Nanobody mutations against a YchJ family protein

The target is a YchJ family protein from Pedobacter chitinilyticus.

Target sequence: MICSCSSGKPYAQCCEVYHLKEALPQSAELLMRSRYSAYALHLIDYLWDTTHPAKRQLYNKVDMAQWARANHWLKLEIVSAKKHVVEFKAYYQKGLQQYVHHERSQFKKEKEQWYYFSGDHFH

Starting nanobody, numbered sequentially like the target: EVQLVESGGGLVQTGGSLRLSCTASGSTDDFALMGWYRQVPGTQYELVAGIRYSGELLYEDSVKGRFTISRDNAKNTLYLQMNSLKPEDTGMYYCAGLHFFLASFSWGQGTQVTVSS

In silico complex, binder last:
Amino acid sequence: MICSCSSGKPYAQCCEVYHLKEALPQSAELLMRSRYSAYALHLIDYLWDTTHPAKRQLYNKVDMAQWARANHWLKLEIVSAKKHVVEFKAYYQKGLQQYVHHERSQFKKEKEQWYYFSGDHFH
Amino acid sequence: EVQLVESGGGLVQTGGSLRLSCTASGSTDDFALMGWYRQVPGTQYELVAGIRYSGELLYEDSVKGRFTISRDNAKNTLYLQMNSLKPEDTGMYYCAGLHFFLASFSWGQGTQVTVSS
């Protein structure tokens, strides 16, 4: 099975090690890819655990599960990746309509672990 | 991409009321939380009131019973009814949407609320 993060690698040799907690993503880009595939696989605990603790209280796991299941995840395109900032396009489908989410996201590294922190939508 | 445009701010006396509006230019179905944040001088932004994806309403303790958040899906508009306003409510109010995907926010430009004694 090719990883849904669009790396072109098999899942077992890509995001699975992060989802199984056998390794931590070592860059903002790797974390972002692992979170995209977690949405596609409905791995809500992984999404929760990789959201920065200061931001978690704004989310709800039940809502996250509902939303993840409401979408069919197509592909991810990394536009650029820097140490703390990843710009990407996420392609997904709601019913019969296809959408592109274009975002520049901020990541923070604390105690050797990367977290999603915030992002800006493109204009 | 979703743009958020606020209106309804202004100057009002203590005890008065204001209604803030926030119109979204596109679908808000991807927001985990949509709501109003305010910046009080010398502090960080704080959530005033919000509506979760599920429809659950959230209010900051200091505004409970005075402010009411609501949404009109047909008009793609979020409202904040602010009653019994106090000088402490003075600040810049921002409409914001927290996206499920990748922990990002969409922010409006802000609207000033000034409560005079």

Every structure here, and every gain, loss or lack of change in affinity, is computed rather than measured.

What does F101->Q do to the binder's CDR3 loop, where F101 rests against target Y39, W67, W73, A90 and H101? It is expected to reduce affinity, so the starting sequence remains the working design. Glutamine keeps the first three contacts but loses A90 and H101, and its polar amide probably suits this aromatic pocket poorly.

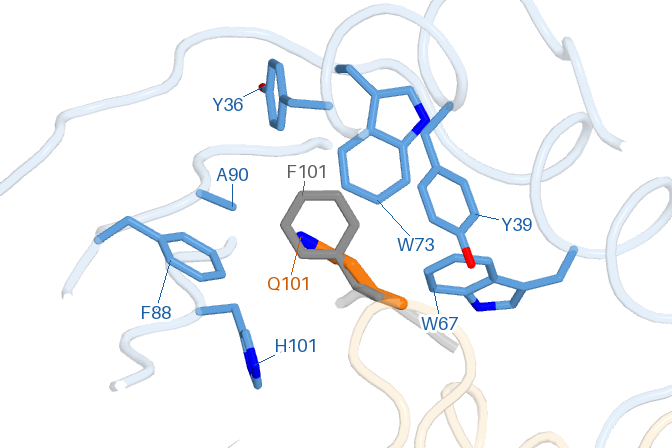
F101->Q near target Y39, W67 and W73, with the old side chain gray, the new one orange and target residues blue. In every panel, a dashed line is a polar contact in that particular model; a bond that most other predictions lack is treated as absent in the text.

In CDR2, binder Y53 lies against target D63, Q66 and W67, while binder S54 grazes D63. How does Y53->V + S54->T fare? A large drop in affinity is expected. The candidate cannot be placed reliably on the target, so contacts offer no explanation and neither mutation can be singled out.

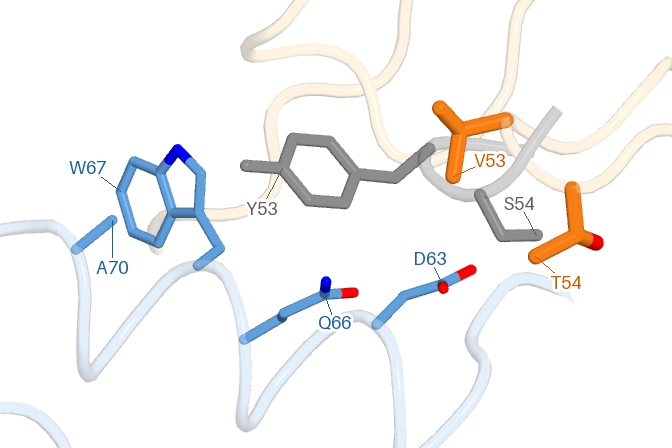
Y53->V + S54->T beside target D63, Q66 and W67.

Binder A103 touches target Y116. What happens when A103->G removes its methyl group? Predicted affinity holds about level, and alanine stays. Glycine makes a backbone hydrogen bond to Y116, perhaps offsetting the contacts that binder H99 loses with target H121.

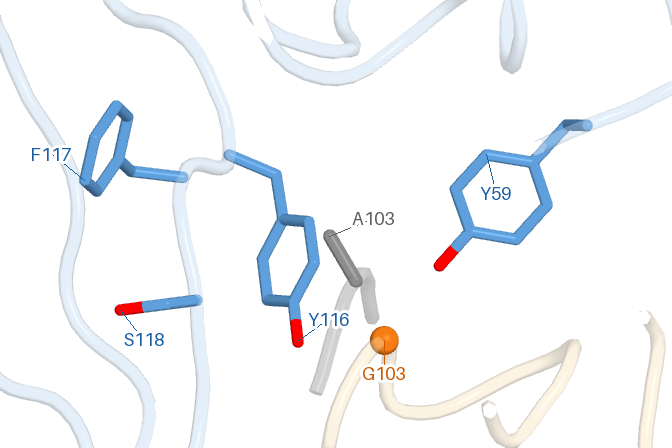
A103->G beside target Y59 and Y116.

What if Y53->D alone replaces the binder ring lying on target D63, Q66 and W67? This is expected to reduce affinity. Aspartate puts a negative charge near D63, which probably repels it, and binder D30 loses its salt bridge to target K94.

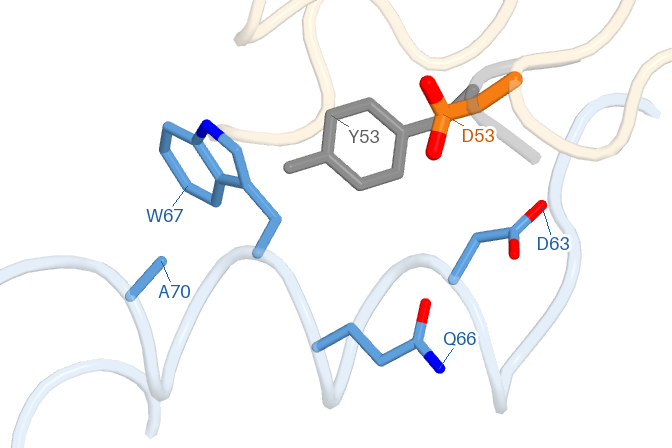
Y53->D beside target D63, Q66 and W67.

How does the uncharged Y53->N compare with tyrosine on that same patch? Expected affinity falls here too. Asparagine only brushes target D63, which suggests that losing the broad aromatic surface is costly even without repulsion.

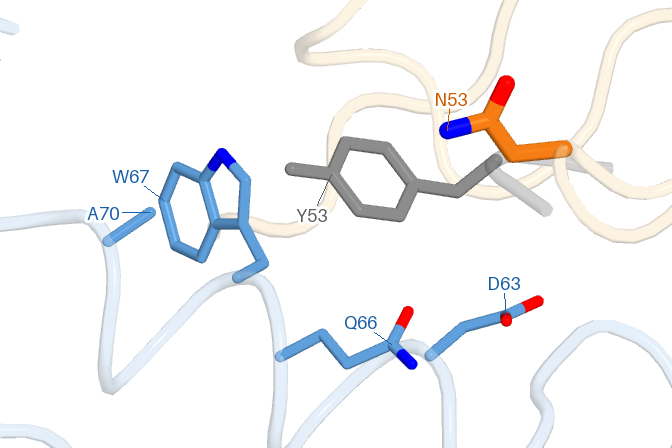
Y53->N beside target D63, Q66 and W67.

Binder L102 leans on the acidic target residue E103. What follows from L102->S? The mutation is expected to enhance affinity and enters the working design. Serine touches target G119 and hydrogen-bonds to target H121 and, through its backbone, Y59. A smaller side chain may let the loop settle more closely.

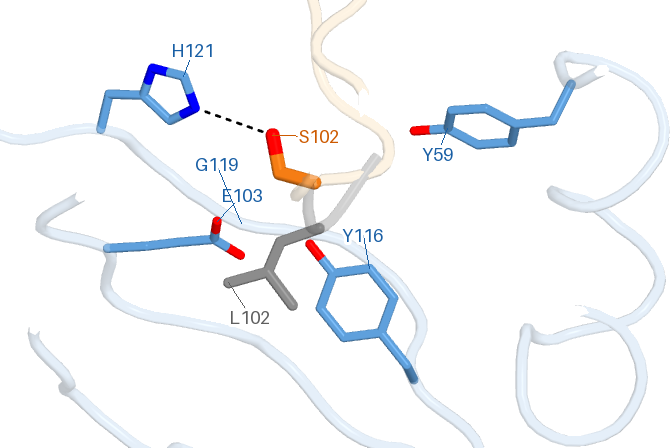
L102->S near target Y59, E103 and H121, with the old binder laid onto the new pose.

Binder F101 now sits among target Y39, W67, W73, F88, A90 and H101. What does F101->T bring? It is expected to reduce affinity sharply. Threonine hydrogen-bonds to target H101 and H121 but packs against only W67 and H101. The added bonds apparently cannot pay for an underfilled pocket.

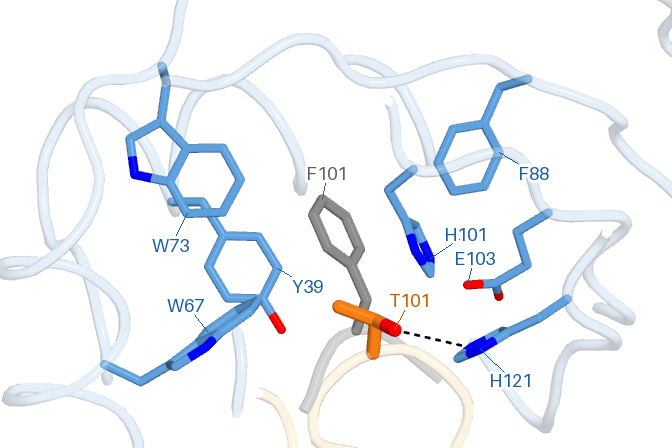
F101->T among target W67, W73, H101 and H121.

Binder A103 now touches target K55 and makes a backbone hydrogen bond to target Y59. What is the effect of A103->P? Enhanced affinity is expected, and proline joins the working design. Its ring meets target T51, K55, Y59, Y116 and F117. The broader contact probably helps, as may proline's stiffening of the loop.

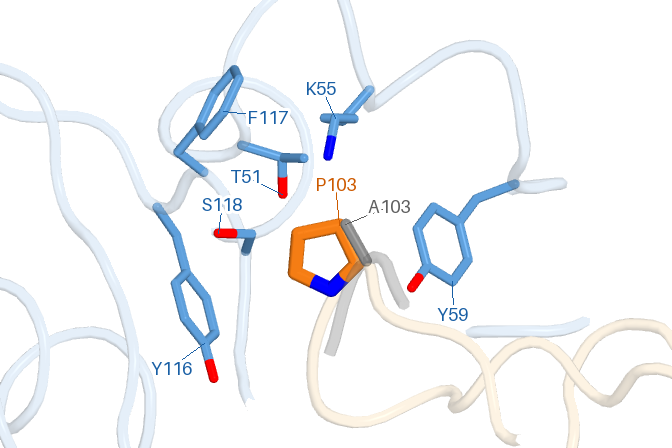
A103->P among target T51, K55, Y59 and Y116.

Binder L98 rests on target L58 and Y59, and binder S102 now hydrogen-bonds to target E103. What comes of L98->I + S102->A? Together they are expected to reduce affinity. Isoleucine keeps both partners, while alanine touches E103 without the hydrogen bond. The missing hydroxyl may matter, but so may isoleucine's different branching.

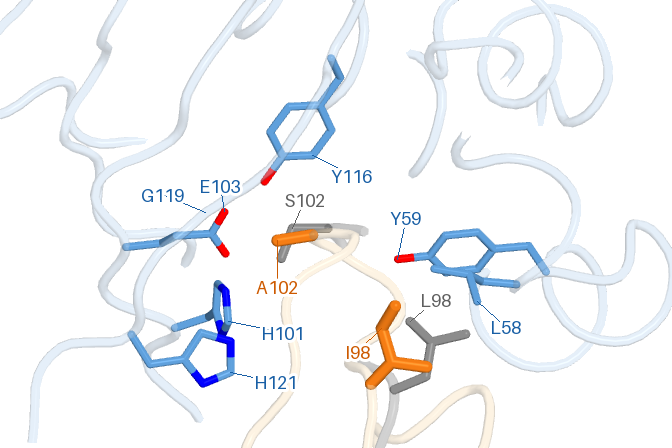
L98->I + S102->A near target L58, Y59 and E103.

What about S102->D + P103->W, replacing that serine and the proline nestled by target K55, Y59 and Y116? Predicted affinity declines. Tryptophan hydrogen-bonds to target Y39, while binder F100 loses its backbone bond to that residue. Aspartate also brings a like charge close to target E103, so either mutation could be responsible.

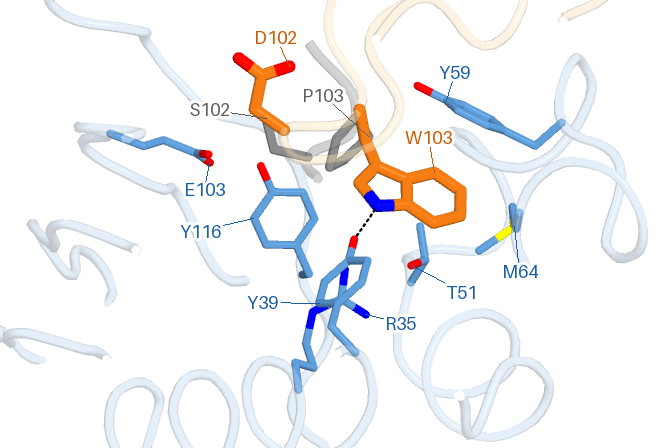
S102->D + P103->W near target Y39, Y59 and E103.

Binder H99 lies against target H121 and hydrogen-bonds to it. Does H99->D change anything? Affinity is expected to stay much the same, and histidine is retained. Aspartate sits near the negative target E103 but preserves the bond to H121 and a backbone bond to target Y59, which may be what matters here.

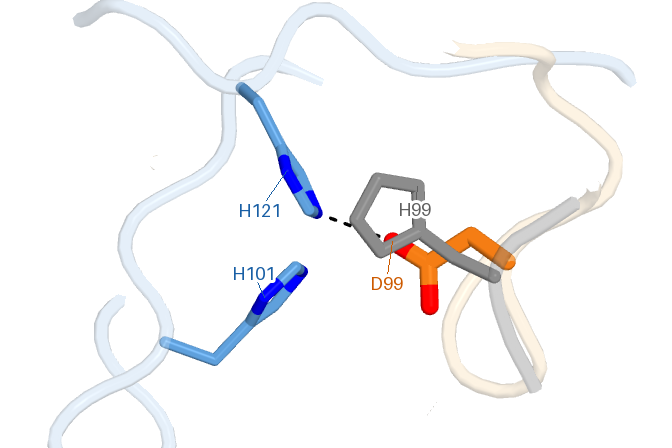
H99->D beside target H101 and H121.

Binder F101 contacts target W67, W73, A90 and H101, while binder S102 bonds to target Y59 and E103. Where does F101->L + S102->V lead? The pair is expected to enhance affinity, and both enter the working design. Leucine keeps those four contacts and adds a backbone hydrogen bond to target R35. Valine trades serine's bonds for packing against target M32, F88 and Y116. The two nonpolar side chains plausibly share the space well.

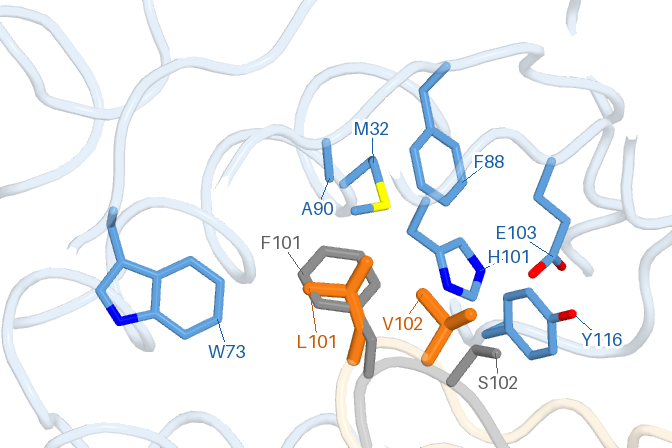
F101->L + S102->V among target M32, W73, F88 and Y116.

Binder R52 hydrogen-bonds to the backbone of target Q57, L58 and Y59, and binder P103 sits against target K55, Y59 and Y116. How does R52->W + P103->L turn out? A steep reduction in affinity is expected. Tryptophan merely skims target D63, and leucine exchanges K55 for target T51. Added bulk or a looser loop may be at fault, but the two mutations cannot be separated.

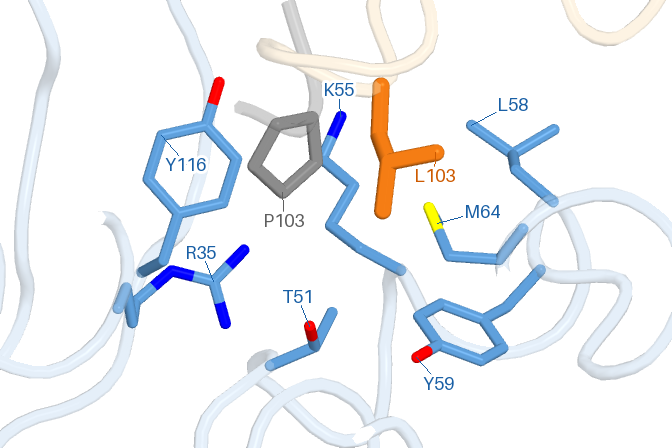
P103->L near target T51, K55, Y59 and Y116.

Binder F100 lies on target Y59, D63, M64 and W67, next to binder L101 in the aromatic pocket. What does F100->W + L101->M yield? It is expected to reduce affinity. Tryptophan keeps the same partners and methionine adds target M32, Y39 and F88, so their contacts do not explain the decline.

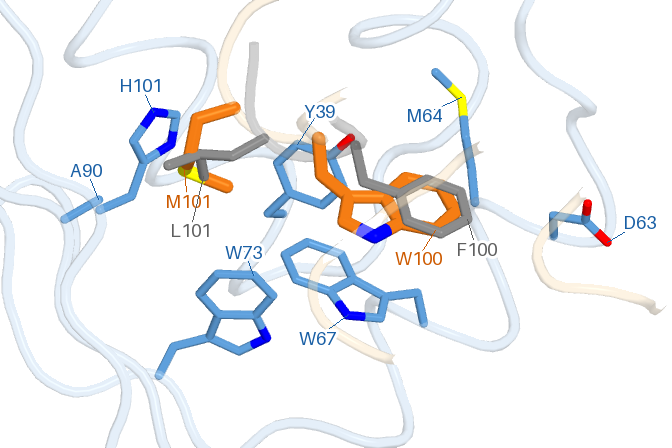
F100->W + L101->M among target Y39, M64, W67 and W73.

Suppose L98->W + F100->R replaces the binder residues covering target L58, Y59, M64 and W67: what then? Expected affinity drops greatly, and no reliable binding arrangement emerges. Extra bulk and a charge could each disturb this largely nonpolar surface, though that is conjecture.

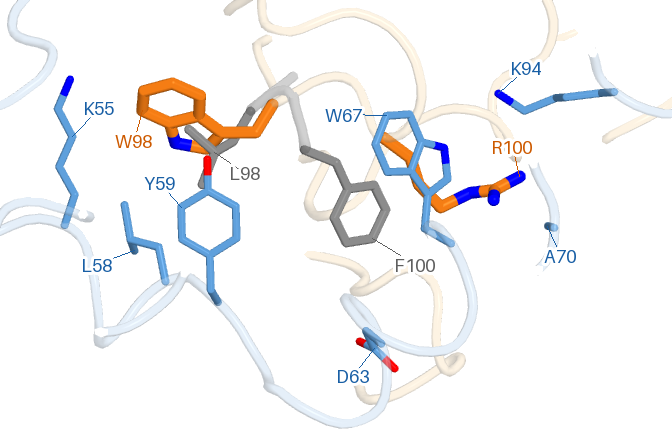
L98->W + F100->R laid onto the earlier design's pose, near target L58, Y59 and W67.

What if F100->Y just adds a hydroxyl to the binder ring on target Y59, D63, M64 and W67? Reduced affinity is expected. Tyrosine keeps these contacts, but target W67 loses its hydrogen bond to binder D30 and its packing with binder L101. The site may have little room for anything beyond phenylalanine.

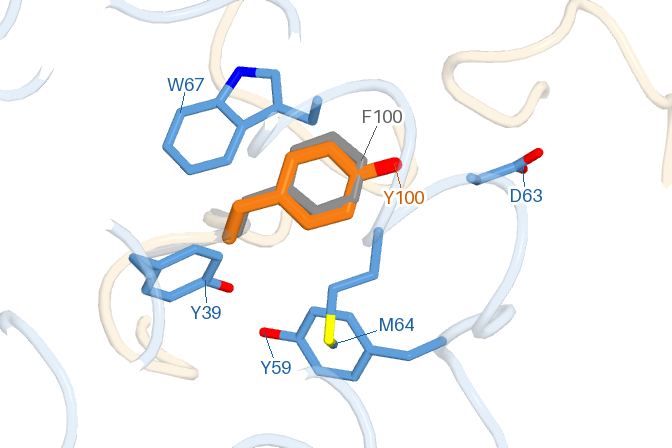
F100->Y among target Y59, D63, M64 and W67.

Binder A32 in CDR1 and binder P103 both touch target Y59. What results from A32->F + P103->F? This candidate is expected to reduce affinity severely. Its placement is too uncertain to assign contacts, although two large rings might crowd Y59.

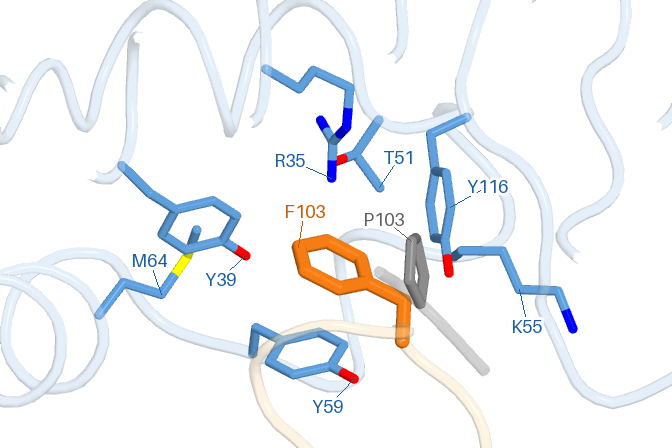
P103->F near target K55, Y59 and Y116.

Binder L101 touches target W67, W73, A90 and H101. With valine now next door, what does the reversal L101->F do? A large loss of affinity is expected. The ring additionally reaches target M32, Y36, Y39 and F88, but the backbone bond to target R35 disappears. Binder V102 also uses M32 and F88 in the working design, so the neighbors may compete for room. Leucine thus appears essential to the earlier paired gain.

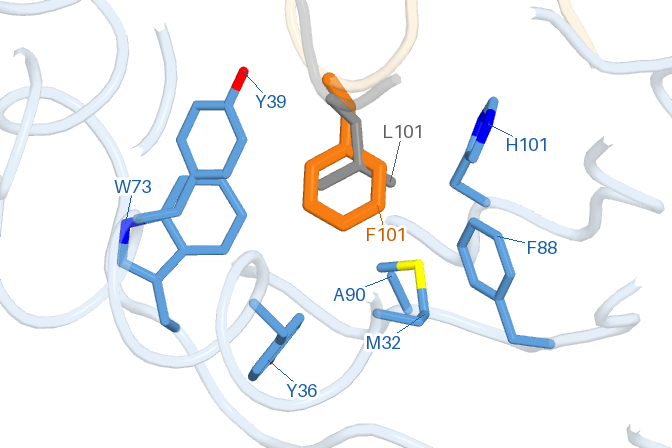
L101->F among target M32, Y36, Y39 and F88.

How does R52->T affect the binder, given arginine's bonds to the backbone of target Q57, L58 and Y59? It is expected to leave affinity about unchanged, and the working design keeps arginine. Threonine loses those bonds and only grazes target D63, suggesting that they contribute little on balance.

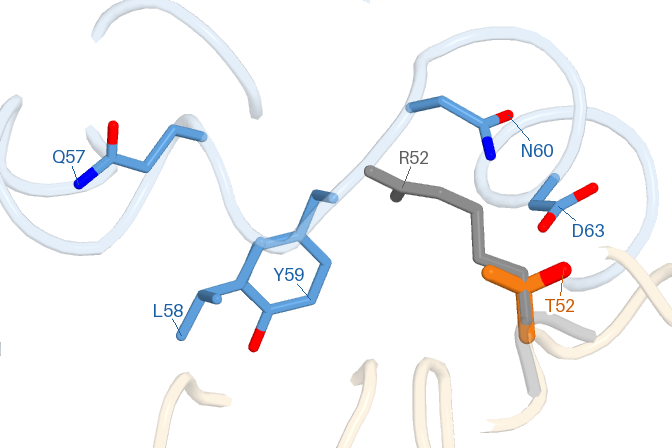
R52->T near target Q57, L58, Y59 and D63.

The best design overall carries F101->L + L102->V + A103->P. Its interface is modelled with confidence, and its expected affinity is far above that of the start.

Final sequence: EVQLVESGGGLVQTGGSLRLSCTASGSTDDFALMGWYRQVPGTQYELVAGIRYSGELLYEDSVKGRFTISRDNAKNTLYLQMNSLKPEDTGMYYCAGLHFLVPSFSWGQGTQVTVSS

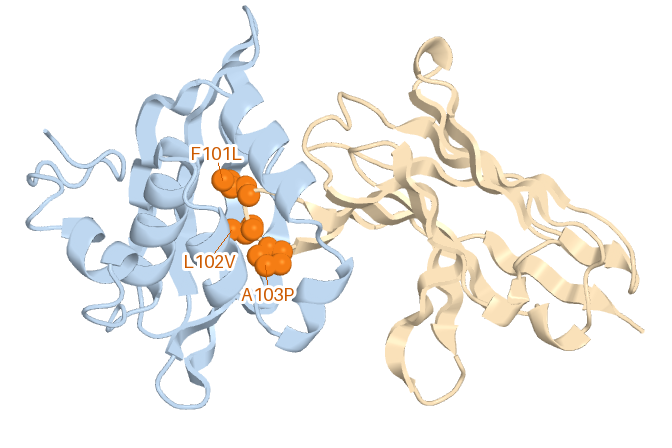
The final complex, with the target pale blue, the binder pale orange and side chains that differ from the start as orange spheres.

Against this target, the predictions favor a closely fitted, nonpolar CDR3. That means phenylalanine at binder position 100 against target Y59, M64 and W67, leucine at 101 in the pocket by target W67 and W73, valine at 102 against target M32 and F88, and proline at 103 by target K55, Y59 and Y116. Positions 101 and 102 are best chosen together, since serine helps beside phenylalanine while valine does well beside leucine. In CDR2, tyrosine is preferred at 53, whereas binder R52 and H99 each tolerate a smaller polar replacement.

The predictions disfavor polar residues at binder position 101, small ones at 53 and larger rings at 100. Acids near target D63 and bulky replacements at binder positions 32, 52, 98 and 103 also look risky, though the latter appear only in paired mutations. Additional contacts alone do not ensure higher predicted affinity.